# Fitting a helical minibinder to a Leptospira PAS domain

How can a helical binder cover a site where aromatic and aliphatic side chains lie among charges and exposed backbone? It must bury nonpolar surface without crowding it or stranding polar groups. Here that problem is posed by a PAS domain S-box protein from Leptospira ellinghausenii.

Target sequence, possibly a single domain: MLDASIKMALKLFRANQKLKESEEKFMKAFHFTPTPMAIHDFSNRNVFVDCNKAFESIIGYSKDEIIGKTALELGLYVNLEERNEFLNILKEQGFVRNFRNTLKTKAGKELIRYLSLSQMTISNKEHIFSVQTESPIEFFDK

Starting 90-residue minibinder: SSLRSLYTLLGILFEAELEMQEVVKDEDLSLEEKFEKADAIFKEAKAEADEKIEKYLADGEITKNDVATVDIAFYAVENQVRRMIERANQ

Structure prediction before any mutation:
Amino acid sequence: MLDASIKMALKLFRANQKLKESEEKFMKAFHFTPTPMAIHDFSNRNVFVDCNKAFESIIGYSKDEIIGKTALELGLYVNLEERNEFLNILKEQGFVRNFRNTLKTKAGKELIRYLSLSQMTISNKEHIFSVQTESPIEFFDK
Amino acid sequence: SSLRSLYTLLGILFEAELEMQEVVKDEDLSLEEKFEKADAIFKEAKAEADEKIEKYLADGEITKNDVATVDIAFYAVENQVRRMIERANQ
Repeated sequence: MLDASIKMALKLFRANQKLKESEEKFMKAFHFTPTPMAIHDFSNRNVFVDCNKAFESIIGYSKDEIIGKTALELGLYVNLEERNEFLNILKEQGFVRNFRNTLKTKAGKELIRYLSLSQMTISNKEHIFSVQTESPIEFFDK
Repeated sequence: SSLRSLYTLLGILFEAELEMQEVVKDEDLSLEEKFEKADAIFKEAKAEADEKIEKYLADGEITKNDVATVDIAFYAVENQVRRMIERANQ
């Protein structure tokens, strides 16, 4: 009985350590990759829950200004019909690839970007992973 | 889906990105050599990730949406590296 309880506790500890190590590795790379990325809480009005430095640089807002806000509240989408369209695609198939749209930065500059989105579940809550690129992502070759 | 499995897949990508960034910065490489080396690094990482994706899907550890997330991340990074190579040789 005691030996089995110790084995279970060690198993849980090791599993938690491996998850923590994977999270730290991901978070370091996520924040420093030059590819603009963000994570939204799909179950909570698509508020930003994380973004990387490349994303901050493109839109001109700091992470502190972004987290907890929606893209609508930040005024990031010039054309709301485009936003409704890619959100509908996301809901229907779980991902969006290379949706051309216009972003508006904090300084008011308008940028044409290609948006790719996917739904993912984190801790039983639906999230959105987003990527913004200057040109369409090429997904072929395998 | 298993967070560990998803982060493992994305970790493979970001380690490959670090290697590709060293290729971009290598002033001793020609434009063609940079593309060739970066492509080899990317393809090896993608093959490793695809093998794990097959296993994780079969085991129920990730979903098709998780696969879409990994694919978007992989090709977005590859496309960004290609642009960086082009700019480094301008």

All structures and shifts in binding come from computation, with nothing measured. Each candidate is built on and compared with the parent, the best design so far.

## R4N+F14K

R4N+F14K is predicted to bind more weakly than the starting design. In the binder's first helix, Asn4 still meets target Leu19, but Lys14 leaves target Phe26, Phe30, Thr33 and Met37 to lie against Lys28 and Ala29. Uncovering that largely nonpolar patch is the likely cost.

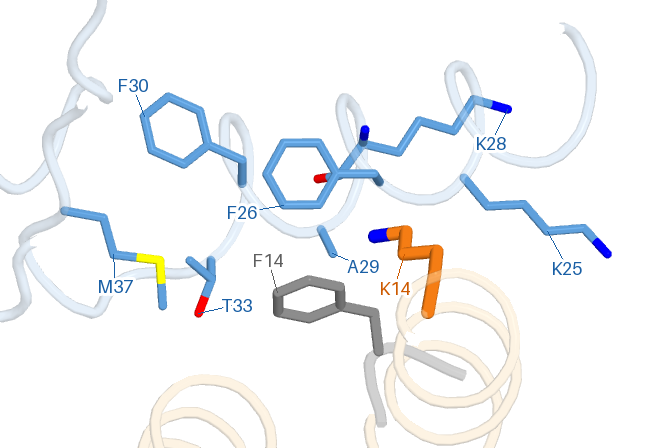
F14K near target Phe26, Lys28 and Ala29, with the old side chain gray, the new one orange and target residues blue. In every panel, a dashed line is a polar contact in that particular model; some don't hold up in repeat predictions, and the text doesn't count them.

## F14W+E15D

With F14W+E15D, the candidate is predicted to bind more tightly and becomes the parent. Binder Trp14 rests on target Phe26 and Ala29, while the shorter Asp15 preserves the salt bridge to target Lys25. The indole reaches less of the patch than phenylalanine does, so the contacts do not readily explain the gain.

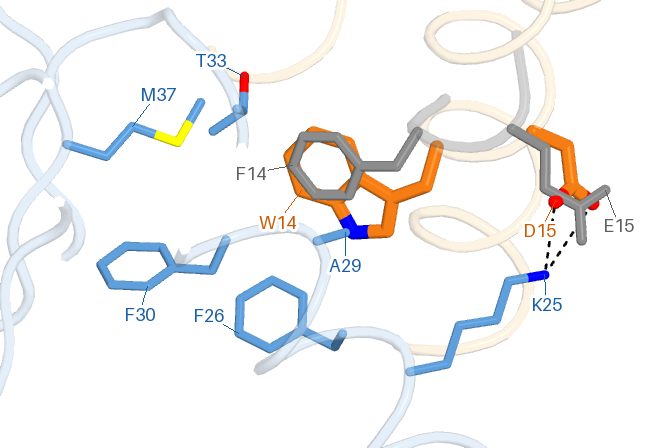
F14W+E15D beside target Lys25, Phe26 and Ala29.

## L6K+A76L

L6K+A76L is predicted to bind far more weakly. Binder position 6 loses a marginal contact with target Met120. In the binder's third helix, Ala76 grazes target Thr35, Val131 and Ile137, whereas Leu76 meets Phe26, Ala29, Thr33 and Met37 in a different pose. Leucine may not fit the original space.

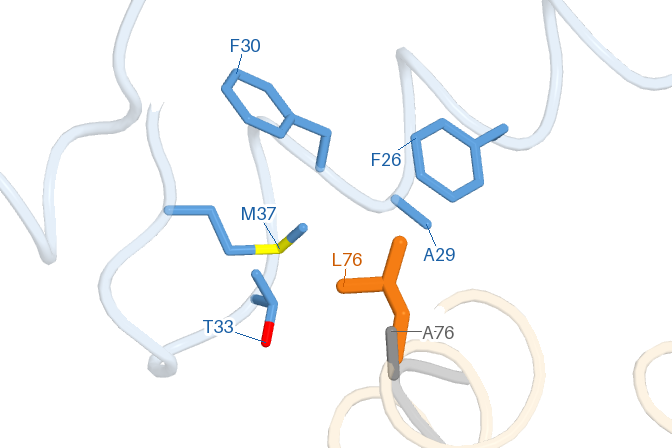
A76L near target Phe26 and Met37, with the old binder laid onto the new pose.

## E17Q+N79D

The E17Q+N79D candidate is predicted to bind more weakly. Binder Gln17 loses the hydrogen bond to target Thr33, and binder Asp79 the one to target Ser135. Exchanging acid and amide preserves shape but alters charge and hydrogen bonding, which may matter at either position.

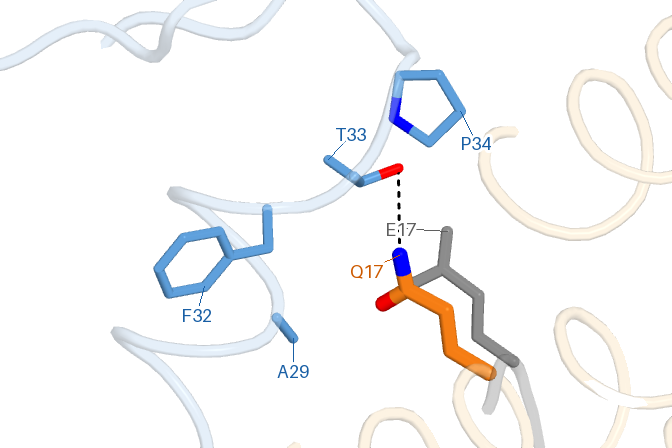
E17Q beside target Ala29 and Thr33.

## A73L+R87Y

Carrying A73L+R87Y, the design is predicted to bind much more weakly. In the parent, Ala73 sits against target Phe129 and Arg87 has no stable partner. The candidate cannot be placed reliably, so crowding by leucine is only a guess.

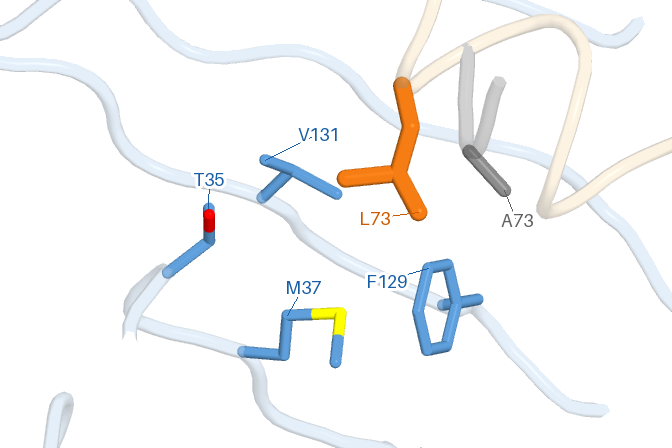
A73L with target Met37, Phe129 and Val131.

## L10F+E78R

L10F+E78R is predicted to bind more tightly, and both changes carry forward. Binder Phe10 puts a ring against target Phe26, where leucine lay. Binder position 78, previously unengaged, now forms a salt bridge with target Glu138 and touches Phe140. Aromatic packing or charge pairing could outweigh the lost bridge between binder Asp71 and target Arg97.

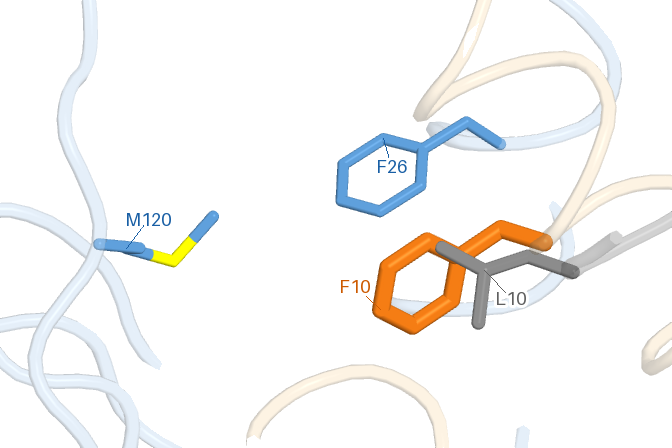
L10F beside target Phe26 and Met120.

## D59E+A76G

After D59E+A76G, the design is predicted to bind more tightly and takes over as parent. Position 59, in the binder's second helix, makes no lasting contact either way. Binder Gly76 only brushes target Ile137, which alanine packs against, and binder Ile72 gains target Leu117 as the Asp71 bridge returns. Glycine usually costs helix stability, but losing the methyl may let this helix settle better.

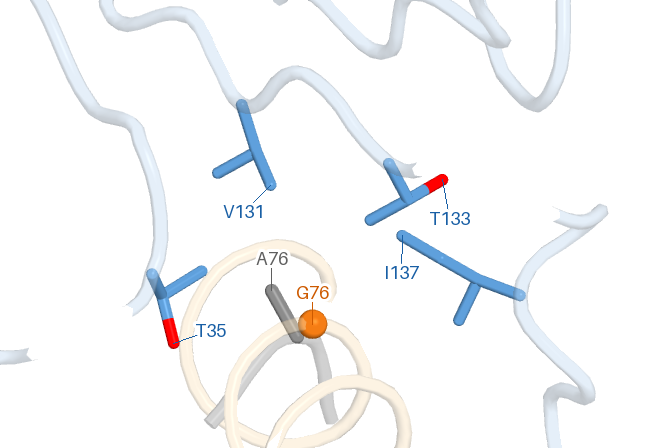
A76G near target Thr35, Val131 and Ile137.

## F10W+N79L

F10W+N79L is predicted to bind more weakly. Binder Trp10 adds target Met37, but neighbouring Trp14 slips off target Phe26, Phe30 and Thr33. Binder Leu79 keeps its packing while losing hydrogen bonds to target Ser135 and the Pro136 backbone. Either disturbance could be responsible.

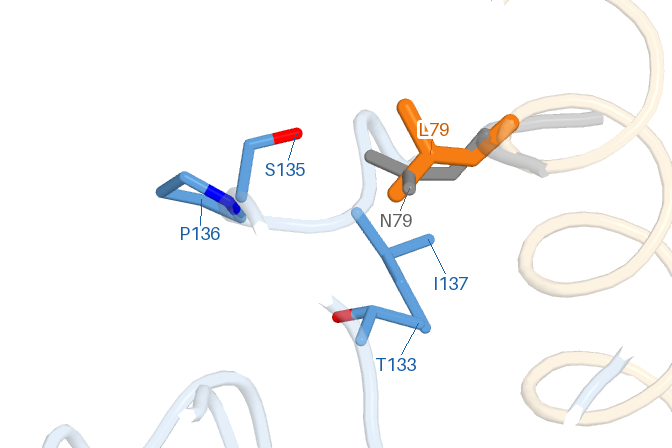
N79L beside target Ser135, Pro136 and Ile137.

## S1D+Q80K

With S1D+Q80K, the candidate is predicted to bind more weakly. The binder's first residue remains peripheral, and Lys80 lies on target Pro34 and Thr35 just as glutamine does. The contacts offer no clear explanation.

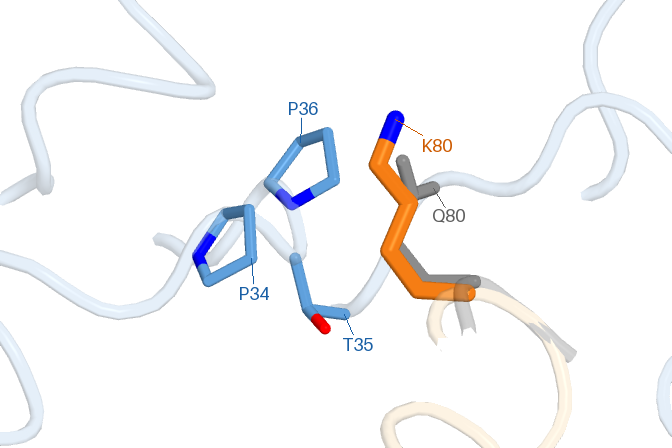
Q80K against target Pro34 and Thr35.

## I72Q+N79Q

The I72Q+N79Q design is predicted to bind more weakly. Binder Gln72 gains a hydrogen bond to the backbone of target Leu117 but gives up Phe129 and Val131 on the target's strands. Since binder Gln79 still bonds to the target loop, lost hydrophobic packing seems the likelier cause.

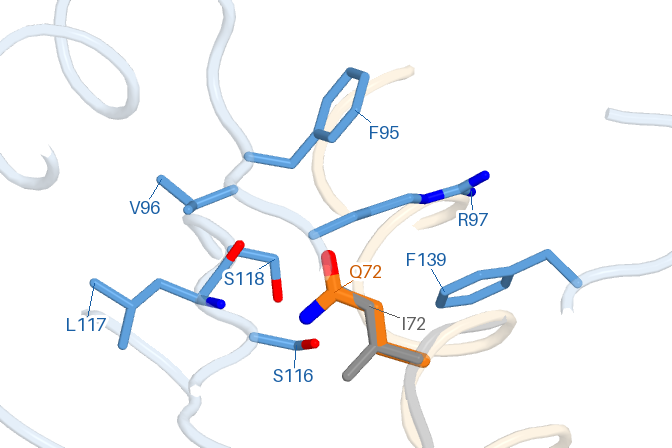
I72Q near target Ser116, Leu117 and Phe139.

## W14I+M84W

W14I+M84W is predicted to bind far more weakly. Binder Ile14 reaches only target Lys25 and Ala29, leaving Phe26, Phe30, Thr33 and Met37, all of which tryptophan covers in this parent. Binder Trp84 keeps methionine's contact with target Pro34. Hydrophobicity alone seems insufficient at position 14.

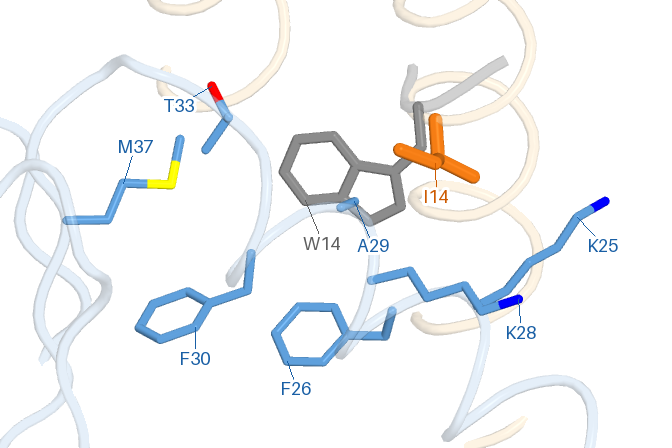
W14I with target Lys25, Phe26, Ala29 and Phe30.

## Y75A+Q80Y

Given Y75A+Q80Y, the binder is predicted to bind much more weakly. Its Ala75 still touches target Ile137 and Phe139 but loses both packing and a backbone hydrogen bond with Phe140. Binder Tyr80 keeps target Pro34 and loses Thr35. Removing the ring and hydroxyl at 75 plausibly contributes, though neither change is isolated.

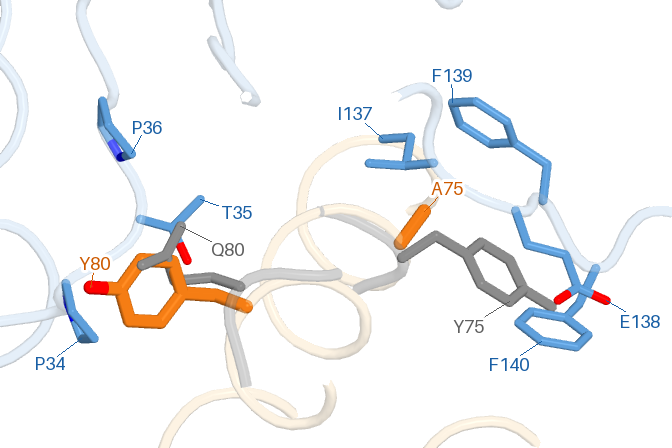
Y75A+Q80Y near target Pro34, Phe139 and Phe140.

## A68N+I72L

A68N+I72L is predicted to bind about as tightly as the parent, which stays. Binder Leu72 retains all of isoleucine's partners, while Asn68 only skims target Phe95, against which alanine packs. Position 72 appears to accept either aliphatic shape.

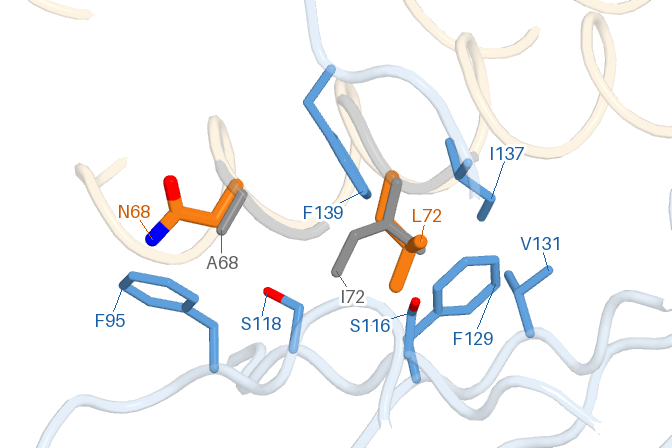
A68N+I72L beside target Phe95, Phe129 and Val131.

## G11M+N79V

The G11M+N79V candidate is predicted to bind more weakly. Binder Met11 now leans on target Lys25, whose salt bridge with binder Asp15 disappears. Binder Val79 touches target Thr133 and Ile137 but cannot reproduce asparagine's hydrogen bonds. Both polar losses may count.

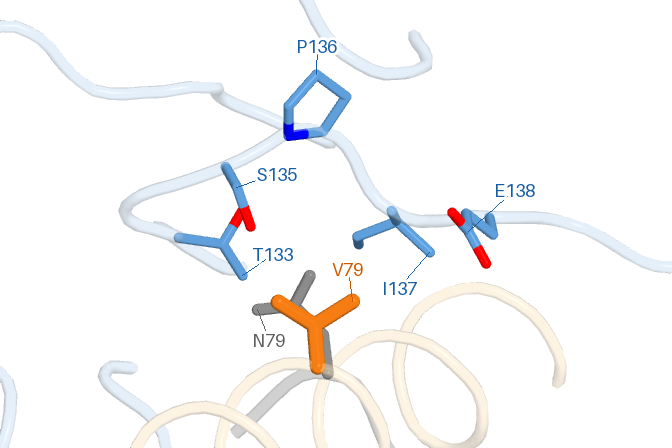
N79V near target Thr133, Ser135 and Ile137.

## D66Y+G76T

D66Y+G76T is predicted to bind far more weakly. Both binder positions go from glancing contact to packing, Tyr66 on target Met120 and Phe129, and Thr76 on target Thr35. Yet binder Trp14 loses target Phe26, Phe30 and Thr33, suggesting that added bulk unseats the binder.

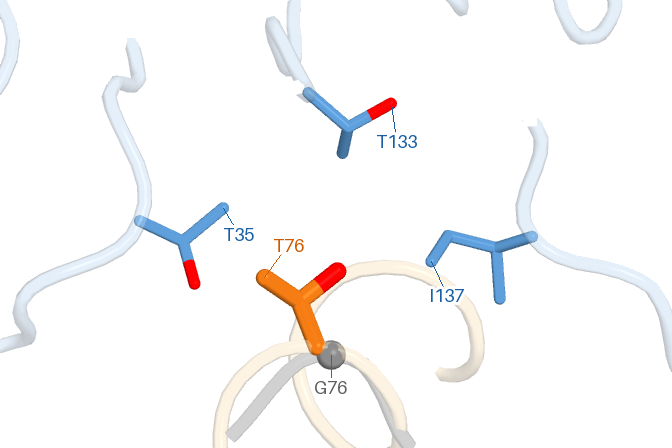
G76T near target Thr35 and Ile137, with the old binder laid onto the new pose.

## L3Y+Y7R

L3Y+Y7R leaves predicted binding essentially unchanged and is not kept. Binder Tyr3 still meets target Ile122. Binder Arg7 holds target Glu23 and Phe26 while releasing Leu19 and Ser22, so this end of the helix seems tolerant.

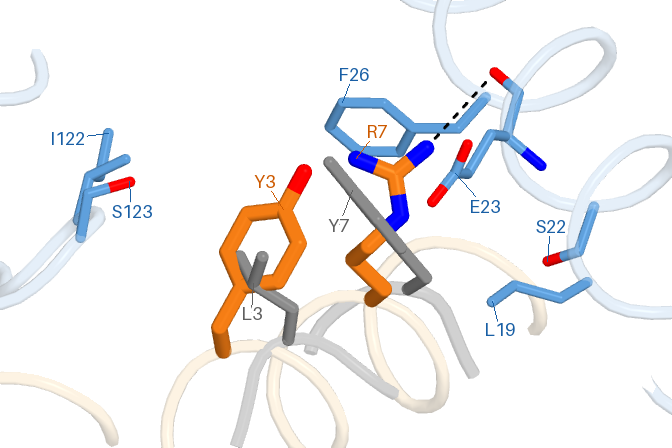
L3Y+Y7R beside target Glu23, Phe26 and Ile122.

## L3F+E17T

With L3F+E17T, the design is predicted to bind more weakly. Binder Phe3 maintains contact with target Ile122, but the short Thr17 loses glutamate's hydrogen bond and packing with target Thr33. This echoes the E17Q candidate and points tentatively to position 17.

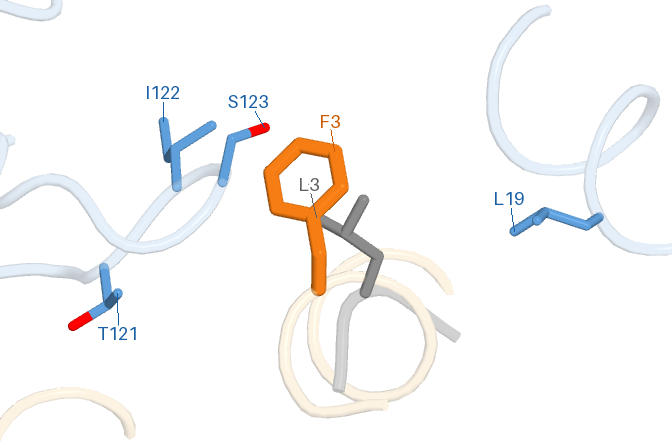
L3F near target Leu19 and Ile122.

## F10Y+A73L

F10Y+A73L is predicted to bind much more weakly. Binder Tyr10 keeps target Phe26 but loses Phe129, while binder Leu73 touches both that ring and target Met37. Both candidates containing A73L fare badly, consistent with limited room, although it is never tested alone.

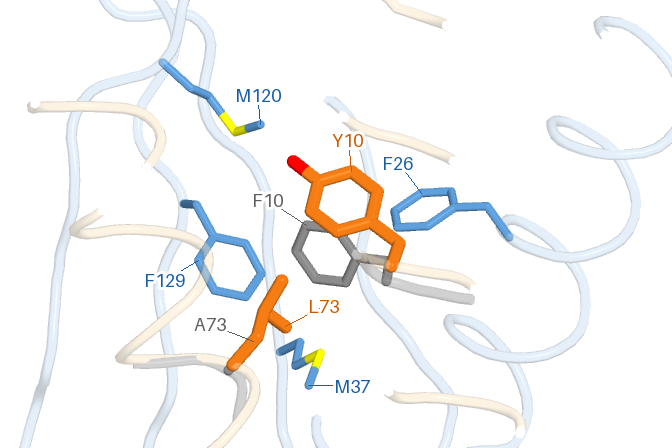
F10Y+A73L among target Phe26, Met37 and Phe129.

## W14F+F35L

The W14F+F35L candidate is predicted to bind about as tightly, and the parent stands. Binder Phe14 covers tryptophan's patch except for target Met37, and binder position 35 stays out of the interface. Either ring seems to serve, which cautions against crediting the earlier gain to F14W alone.

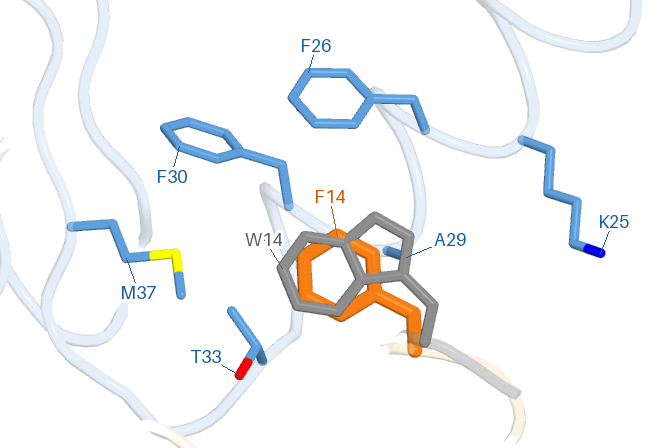
W14F against target Phe26, Phe30 and Thr33.

## The resulting design

The best design overall carries L10F+F14W+E15D+D59E+A76G+E78R and is predicted to bind far more tightly than the start, with a confidently modelled interface.

Final sequence: SSLRSLYTLFGILWDAELEMQEVVKDEDLSLEEKFEKADAIFKEAKAEADEKIEKYLAEGEITKNDVATVDIAFYGVRNQVRRMIERANQ

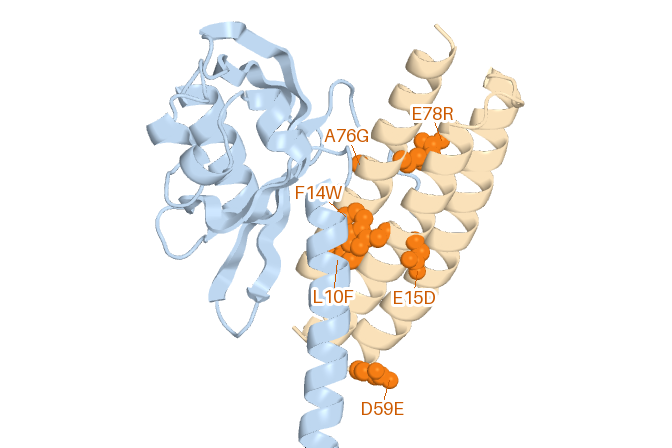
The final complex, with the target pale blue, the binder pale orange and side chains that differ from the start as orange spheres.

## What this target wants

Because changes come in pairs, preferences at single positions are inferences. On the binder's first helix, the predictions favor tryptophan or phenylalanine at 14 over target Phe26, Ala29 and Phe30, and phenylalanine at 10 against target Phe26 and Phe129. Beside them, an acid at 15 pairs with target Lys25, and glutamate at 17 bonds to target Thr33.

On the third helix, they favor isoleucine or leucine at 72 against the target's strands, alanine at 73 and glycine at 76. Binder Tyr75, Arg78 and Asn79 engage the target's terminal loop, although in the final model Arg78 rests on target Phe140 without its earlier salt bridge.

The predictions disfavor bulk at binder positions 73 and 76, a nonaromatic residue at 14, a polar one at 72, and replacements that remove the hydrogen bonds at 17, 75 or 79.